Designing a minibinder against uroporphyrin-III c-methyltransferase

The target is a bacterial uroporphyrin-III c-methyltransferase, with this sequence: MGRMHDLKIKRVYEPYDETDGYRILIDRLWPRGISKEKAHLNEWNKDVTPSPALRKWFSHDPKLFAGFKQAYEMELKDNIHVIWFIEHIETLLKEENVTLLYGAKSPTCNHAMILKEWIETHRESRE

The starting binder has this sequence: QSELLSEEEFAELFKEIFKKYGVNYSEEELQELAKMMAEFQRQGLLADDLDEDDILEYYYEYFQ

Predicted structure:
């Protein structure tokens, strides 16, 4: 409990709030119906998202979510961009909240939940 | 090298993709998707390696 800032997830269509802090879109595809201005992004990161093949297989089917989680975690494990992303998140959290934004409709069966959990369990303690 | 597509060129591309995969679509949906993609292209919001699966995902996510 050495930091006072939180890593959060939020659907990109929910209203902007200043407590969101540093806002990062973690979708490969730009969300329909939101302008770049209205998104209030600090960063758009497409390098840590599930692969196209995995997204196609999953098709947002809740019955496939457990398998999707396992496969996405395997992708995260071997992705050098994820290693850098975790370090980046740790640095940002020293100064402000960080919010990972996603477009998917389900609040419980989406890749942002998986990525947040991955980051929180794979962070290195510093200090 | 990849060329920018017009709205009409996007519509023809999507029509071919939808025929290939047996997707039922209305002409209105096709034109709206083409307009959306052309606008994303103009704003630099399309992935450089956008493929057929991405187009199908956009269609199913936002029009179905």
């Amino acid at each position: 409990m050495g930091r006072m800032h939180d890593l959060k997830i939020k659907r990109v269509y929910e209203p902007y709030d200043e407590t969101d802090g540093y806002r990062i879109l973690i979708d490969r595809l730009w969300p329909r119906g939101i302008s770049k201005e209205k998104a209030h992004l600090n960063e758009w990161n497409k390098d840590v998202t599930p692969s196209p093949a995995l997204r196609k297989w999953f098709s947002h089917d809740p019955k496939l979510f457990a398998g999707f989680k396992q496969a996405y975690e395997m992708e995260l494990k071997d992705n050098i961009h994820v290693i850098w992303f975790i370090e980046h998140i740790e640095t940002l959290l020293k100064e402000e909240n960080v919010t990972l934004l996603y477009g998917a409709k389900s609040p419980t069966c989406n890749h942002a939940m998986i990525l947040k959990e991955w980051i929180e369990t794979h962070r290195e303690s510093r200090e | 090298q990849s060329e920018l597509l017009s709205e009409e060129e996007f519509a023809e591309l999507f029509k071919e993709i939808f025929k290939k995969y047996g997707v039922n679509y209305s002409e209105e949906e096709l034109q709206e998707l083409a307009k959306m993609m052309a606008e994303f292209q103009r704003q630099g919001l399309l992935a450089d390696d956008l493929d057929e699966d991405d187009i199908l995902e956009y269609y199913y996510e936002y029009f179905q």

The structures and binding effects described here, however plausible, are computed predictions and not measurements.

The first variant changes the binder by E to D at position 32, L to M at 50, D to N at 53 and E to P at 57. E32, D53 and E57 form salt bridges with target R32, K56 and R55 respectively, while loop residue L50 grazes target R28 and L29. Does this disrupt association? Yes, it is predicted to, and the start remains the running best. No reliable bound structure emerges, perhaps because acids are shortened or removed and proline strains the third helix.

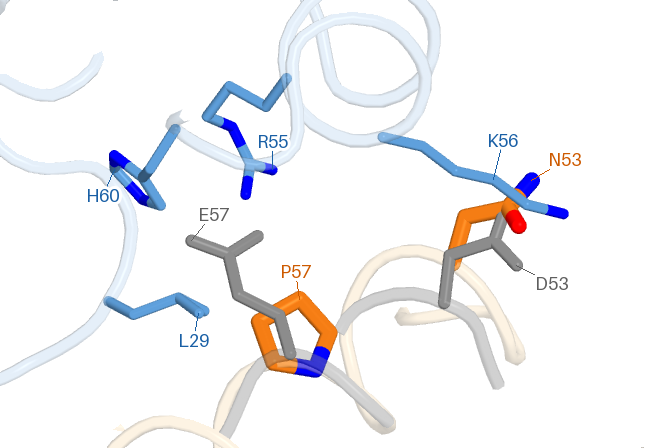
E to P at 57 and D to N at 53, overlaid on the earlier pose near target L29, R55, K56 and H60, with old side chains gray, new ones orange and target residues blue. Dashes in these pictures mark polar contacts in a single prediction; some don't hold up in repeat predictions, and the text doesn't count them.

Next come L to Y at position 50, D to Q at 54, Y to L at 62 and F to K at 63. Beyond L50's light contact, D54 pairs with target R28 and R55, and Y62 and F63 lie against target R32. Is this a downgrade from the running best? Yes, a predicted downgrade, with no dependable placement. Losing an acid and adding a lysine plausibly suits these arginines poorly.

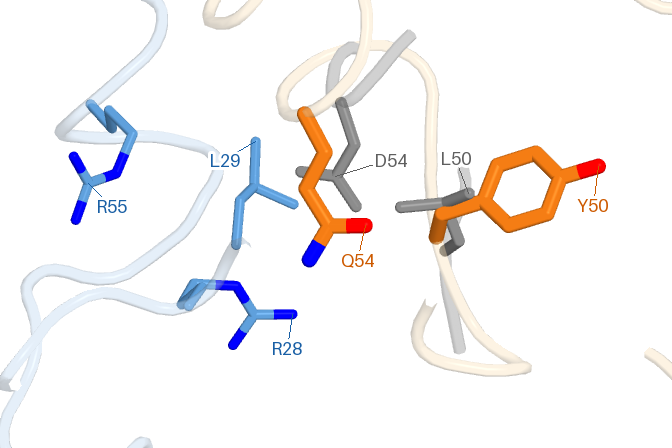
D to Q at 54 and L to Y at 50, with target R28, L29 and R55.

In the third helix, Y60 makes no lasting contact, and E61 brushes target H60, A104 and K105. How do Y to E at position 60 and E to R at 61 alter the interaction? It is predicted to be enhanced, and this becomes the running best. E60 skims target S59 and H60, while R61 pairs with target D27 and rests on L29. Binder Y62 also gains contacts with target P31 and the R32 backbone. The new charge pairing may help, though neither substitution is tested alone.

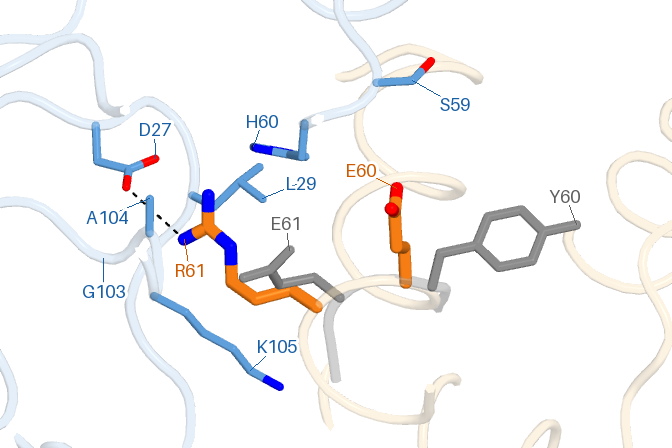
E to R at 61 and Y to E at 60, with target D27, L29, S59 and H60.

Now take L to I at position 45, L to V at 46, D to E at 53 and F to I at 63. In the loop, L45 sits against target W30 and K36, and L46 has no steady partner. D53 pairs with target K56, and F63 leans on target R32. What is the expected outcome? Probably greatly improved binding, so all four are carried forward.

I45 reaches target W44 as well, and binder Q43 engages target S35 and the K36 backbone. V46 and I63 have no steady contact, and E53 only skims target P52. Binder D49 gains a salt bridge to target K46, while those from D54 to target R55 and R61 to target D27 disappear. A better seated loop may outweigh the losses.

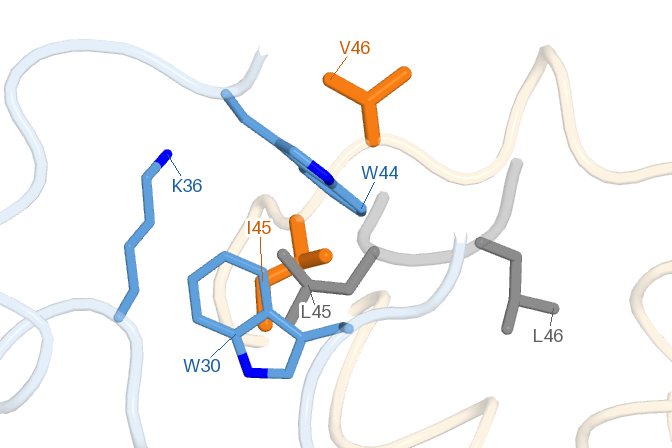
L to I at 45 and L to V at 46, with target W30, K36 and W44.

I45 lies against target W30, K36 and W44, and E57 touches target L29 and pairs with R55. Are I to K at position 45 and E to D at 57 expected to enhance or reduce affinity? They are expected to reduce it sharply, and the binding mode becomes uncertain. Lysine brings charge to a largely nonpolar contact, and aspartate may be too short for the arginine.

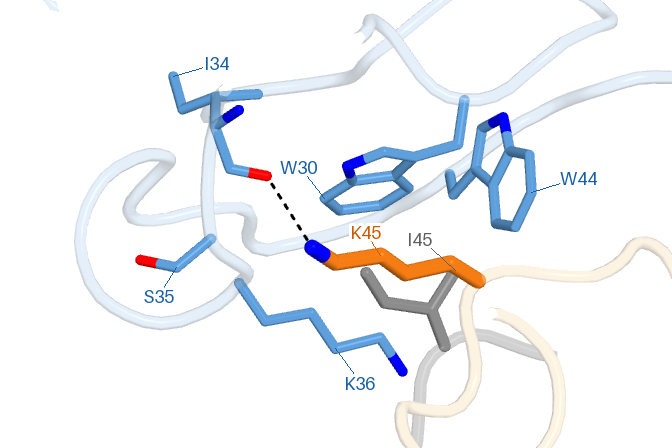
I to K at 45, with target W30, K36 and W44.

F40, in the second helix, rests on target W30, while L56, in the third, has no steady contact. Would F to W at position 40 and L to V at 56 be expected to raise or lower binding? Raise it, most likely, giving a new running best. W40 stays on target W30, and V56 stays clear. Binder Y62 now touches W30 and hydrogen bonds to its backbone, although M36 loses target R32 and D49 loses bonds to target R28 and K46. A closer aromatic fit around the target's tryptophan could explain the gain.

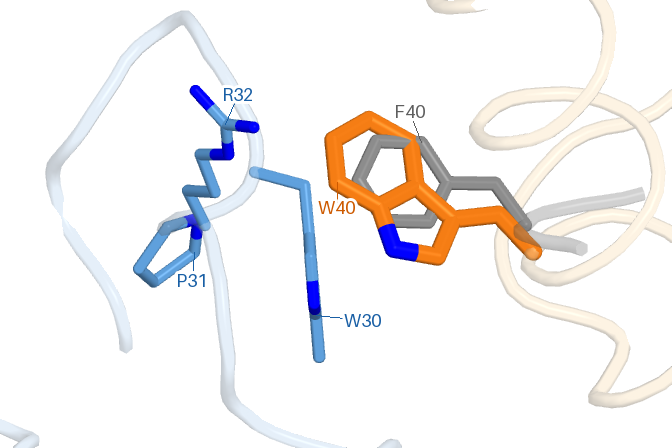
F to W at 40, with target W30, P31 and R32.

Binder Y58 and Y62 both hydrogen bond to the backbone of target W30, with Y58 lying on target L29 and Y62 on W30 and R32. Do Y to L at position 58 and Y to V at 62 disrupt association? Yes, severely in the prediction, which finds no convincing complex. Neither replacement offers a ring or a hydroxyl, probably removing both packing and hydrogen bonds.

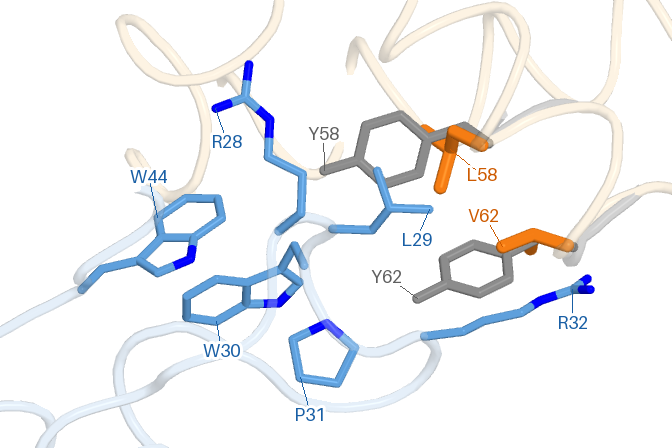
Y to V at 62 and Y to L at 58, overlaid on the earlier pose near target L29, W30 and R32.

Neither F10, in the first helix, nor D48, in the loop, touches the target steadily. Should F to W at position 10 with D to S at 48 be considered a downgrade? Yes, a large predicted one, without a trustworthy bound structure. Contacts do not explain it, though the binder's own fold might be affected.

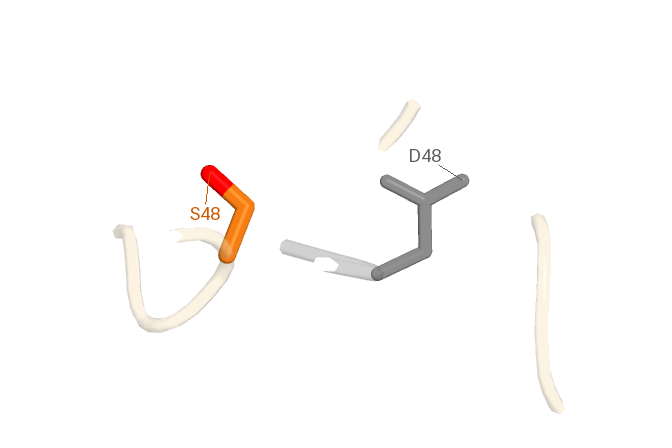
D to S at 48, overlaid on the earlier pose, with no target residue close enough to draw.

E57 pairs with target R55, and Y58 holds target L29 and the W30 backbone. How do E to M at position 57 and Y to K at 58 alter the interaction? It is predicted to be greatly diminished, with no clear docking. Swapping an acid and a ring for a neutral chain and a positive charge probably suits this basic surface badly.

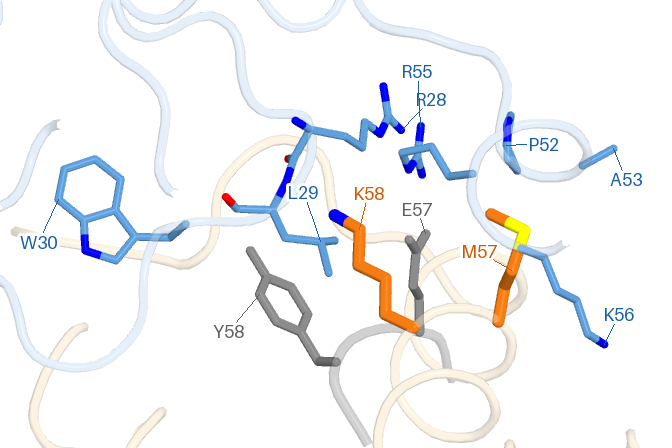
Y to K at 58 and E to M at 57, overlaid on the earlier pose near target L29, W30 and R55.

Q1, at the binder's tip, and E16, in its first helix, make no lasting target contact. What is the expected outcome of Q to S at position 1 and E to A at 16? Probably much diminished binding. The new residues also stay clear, yet both binder tyrosines lose their bonds to the target W30 backbone. D49 replaces D51 as the partner of target R28, and M36 regains target R32. Why these substitutions shift the interface is unclear.

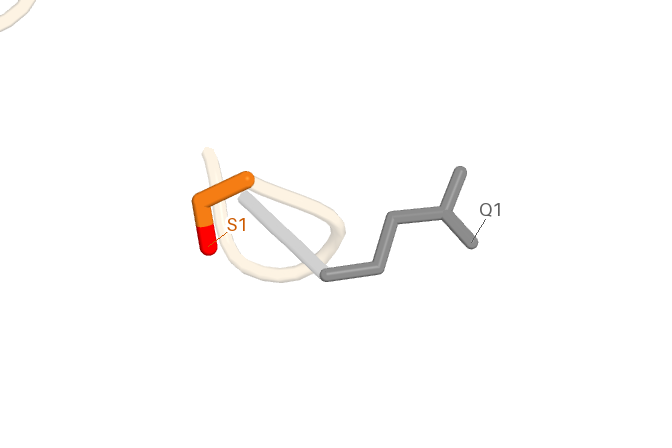
Q to S at 1, with no target residue close enough to draw.

Consider E to D at position 32, Q to M at 43, I to V at 45 and D to T at 54. E32 and D54 pair with target R32 and R28, Q43 bonds to the target K36 backbone, and I45 contacts target W30, K36 and W44. Is the variant expected to enhance or reduce affinity? It is expected to reduce it greatly, and no firm placement survives. Several contacts may weaken together, so blame cannot be assigned.

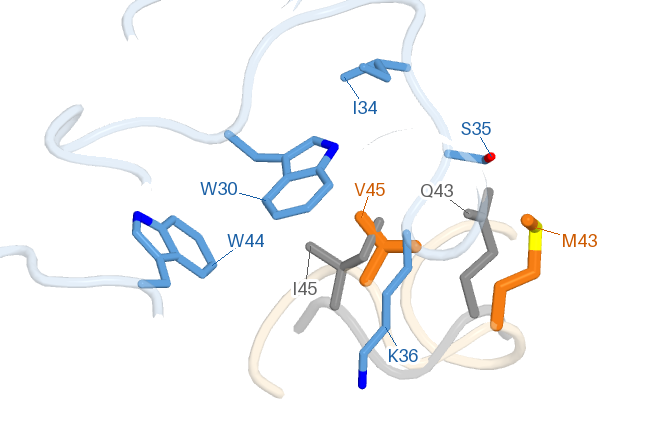
I to V at 45 and Q to M at 43, overlaid on the earlier pose near target W30, S35, K36 and W44.

Y58 lies on target L29, and R61 now bonds to the backbone of target R55, despite their like charges. Would Y to V at position 58 and R to D at 61 be expected to raise or lower binding? Lower it considerably, most likely, leaving the complex poorly defined. Any relief from repulsion apparently cannot offset losing the tyrosine and the arginine's bond.

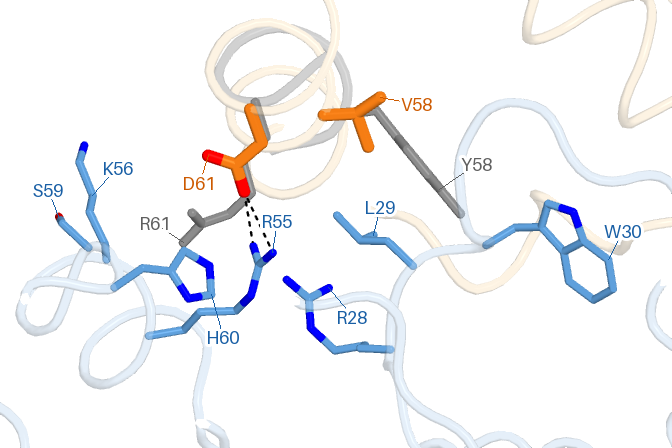
Y to V at 58 and R to D at 61, with target L29, W30 and R55.

Another variant combines G to E at position 44, Y to H at 58, R to K at 61 and Y to L at 62. The backbone of loop residue G44 bonds to target K36, the tyrosines hold the target W30 backbone, and R61 holds that of target R55. Is association disrupted? Yes, it is predicted to be badly disrupted, with no credible binding mode. Histidine and leucine may lack tyrosine's reach, and the loop may need glycine's flexibility.

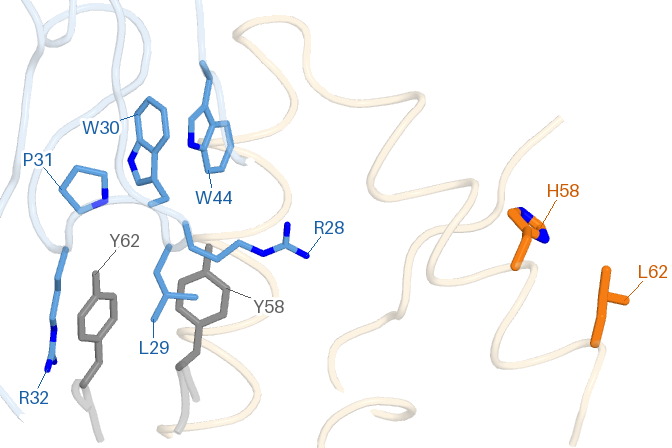
Y to H at 58 and Y to L at 62, overlaid on the earlier pose near target L29, W30 and R32.

In the second helix, E32 pairs with target R32 and W40 covers target W30. Is E to W at position 32 with W to Y at 40 a downgrade? Yes, a steep one by prediction, with no settled placement. Position 40 remains aromatic, so the lost salt bridge is a natural suspect, though it is not isolated.

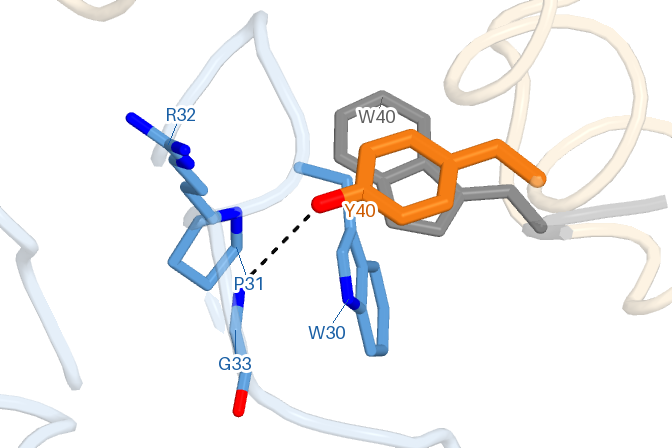
W to Y at 40, with target W30, P31 and R32.

G44 bonds to target K36, and E57 pairs with target R55. How do G to Q at position 44 and E to M at 57 alter the interaction? It is predicted to be strongly diminished, and the docking is unreliable. Methionine cannot form the salt bridge, and glutamine may constrain the loop.

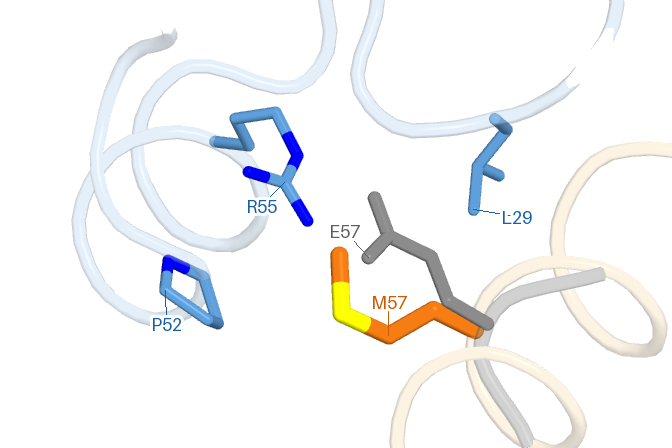
E to M at 57, overlaid on the earlier pose near target L29, P52 and R55.

W40 and I45 flank target W30, loop residue D51 pairs with target R28, and R61 bonds to the target R55 backbone. What is the expected outcome of W to F at position 40, I to K at 45, D to T at 51 and R to E at 61? Probably far weaker binding, although a complex is still modelled.

F40 keeps target W30. K45 touches target W30, S35 and the I34 backbone but leaves K36 and W44. T51 only grazes target R28, which binder D49 takes up, and E61 bonds to target H60. Binder E32 and Q43 lose their partners. Lysine can thus be accommodated at 45, but seemingly in a poorer arrangement.

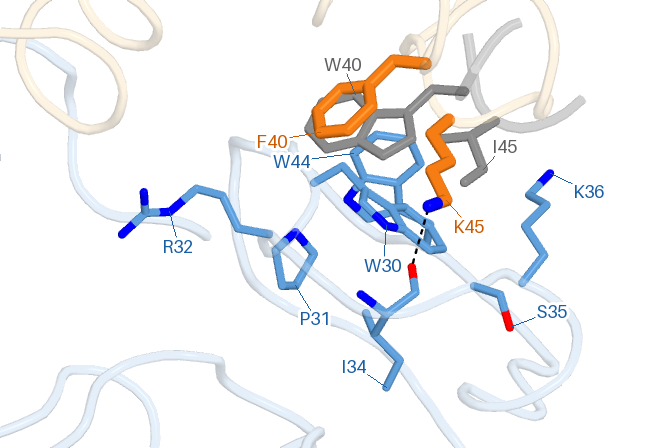
I to K at 45 and W to F at 40, with target W30, I34, S35, K36 and W44.

Take I to L at position 45, E to K at 57, Y to M at 58 and R to E at 61. I45 and Y58 contact target W30, while E57 and R61 engage target R55. Are these substitutions expected to enhance or reduce affinity? They are expected to reduce it heavily, with no dependable complex. Earlier designs tolerate L45 and E61, so suspicion falls on the missing tyrosine and on lysine facing the target's arginine.

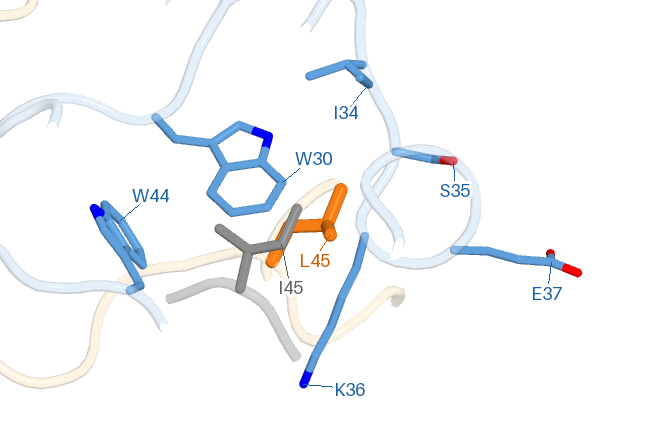
I to L at 45, overlaid on the earlier pose near target W30, K36 and W44.

The best design overall is the one that introduces W40 and V56, keeping I45, V46, E53, E60, R61 and I63. It has a confidently modelled interface and is predicted to bind far better than the start. Its sequence is: QSELLSEEEFAELFKEIFKKYGVNYSEEELQELAKMMAEWQRQGIVADDLDEEDIVEYYERYIQ

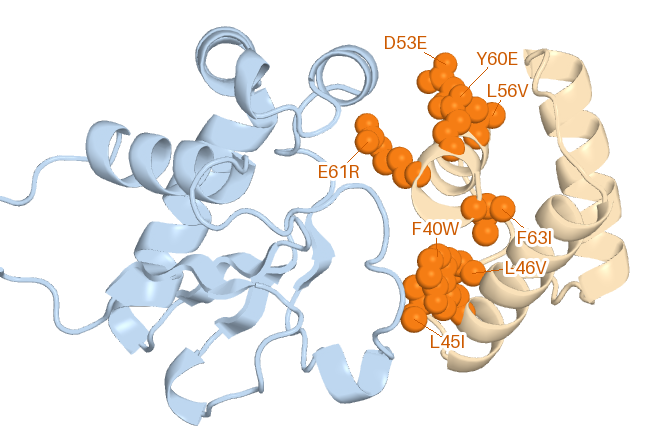
The final complex, with the target pale blue, the binder pale orange and side chains that differ from the start as orange spheres.

The predictions favor a binder that surrounds target W30 with large nonpolar side chains: tryptophan at 40, isoleucine at 45, and tyrosines at 58 and 62 that also bond to its backbone. They favor acids facing the target's arginines, with binder E32 at R32, D51 and D54 at R28, and E57 at R55. Binder Q43 and G44 hold target K36, and R61 reaches the target R55 backbone. They disfavor replacing the tyrosines or G44, putting charge at 45, and shortening, neutralizing or reversing those acids. Since substitutions always come in groups, these preferences are inferences, and even positions away from the target may not be safe to change.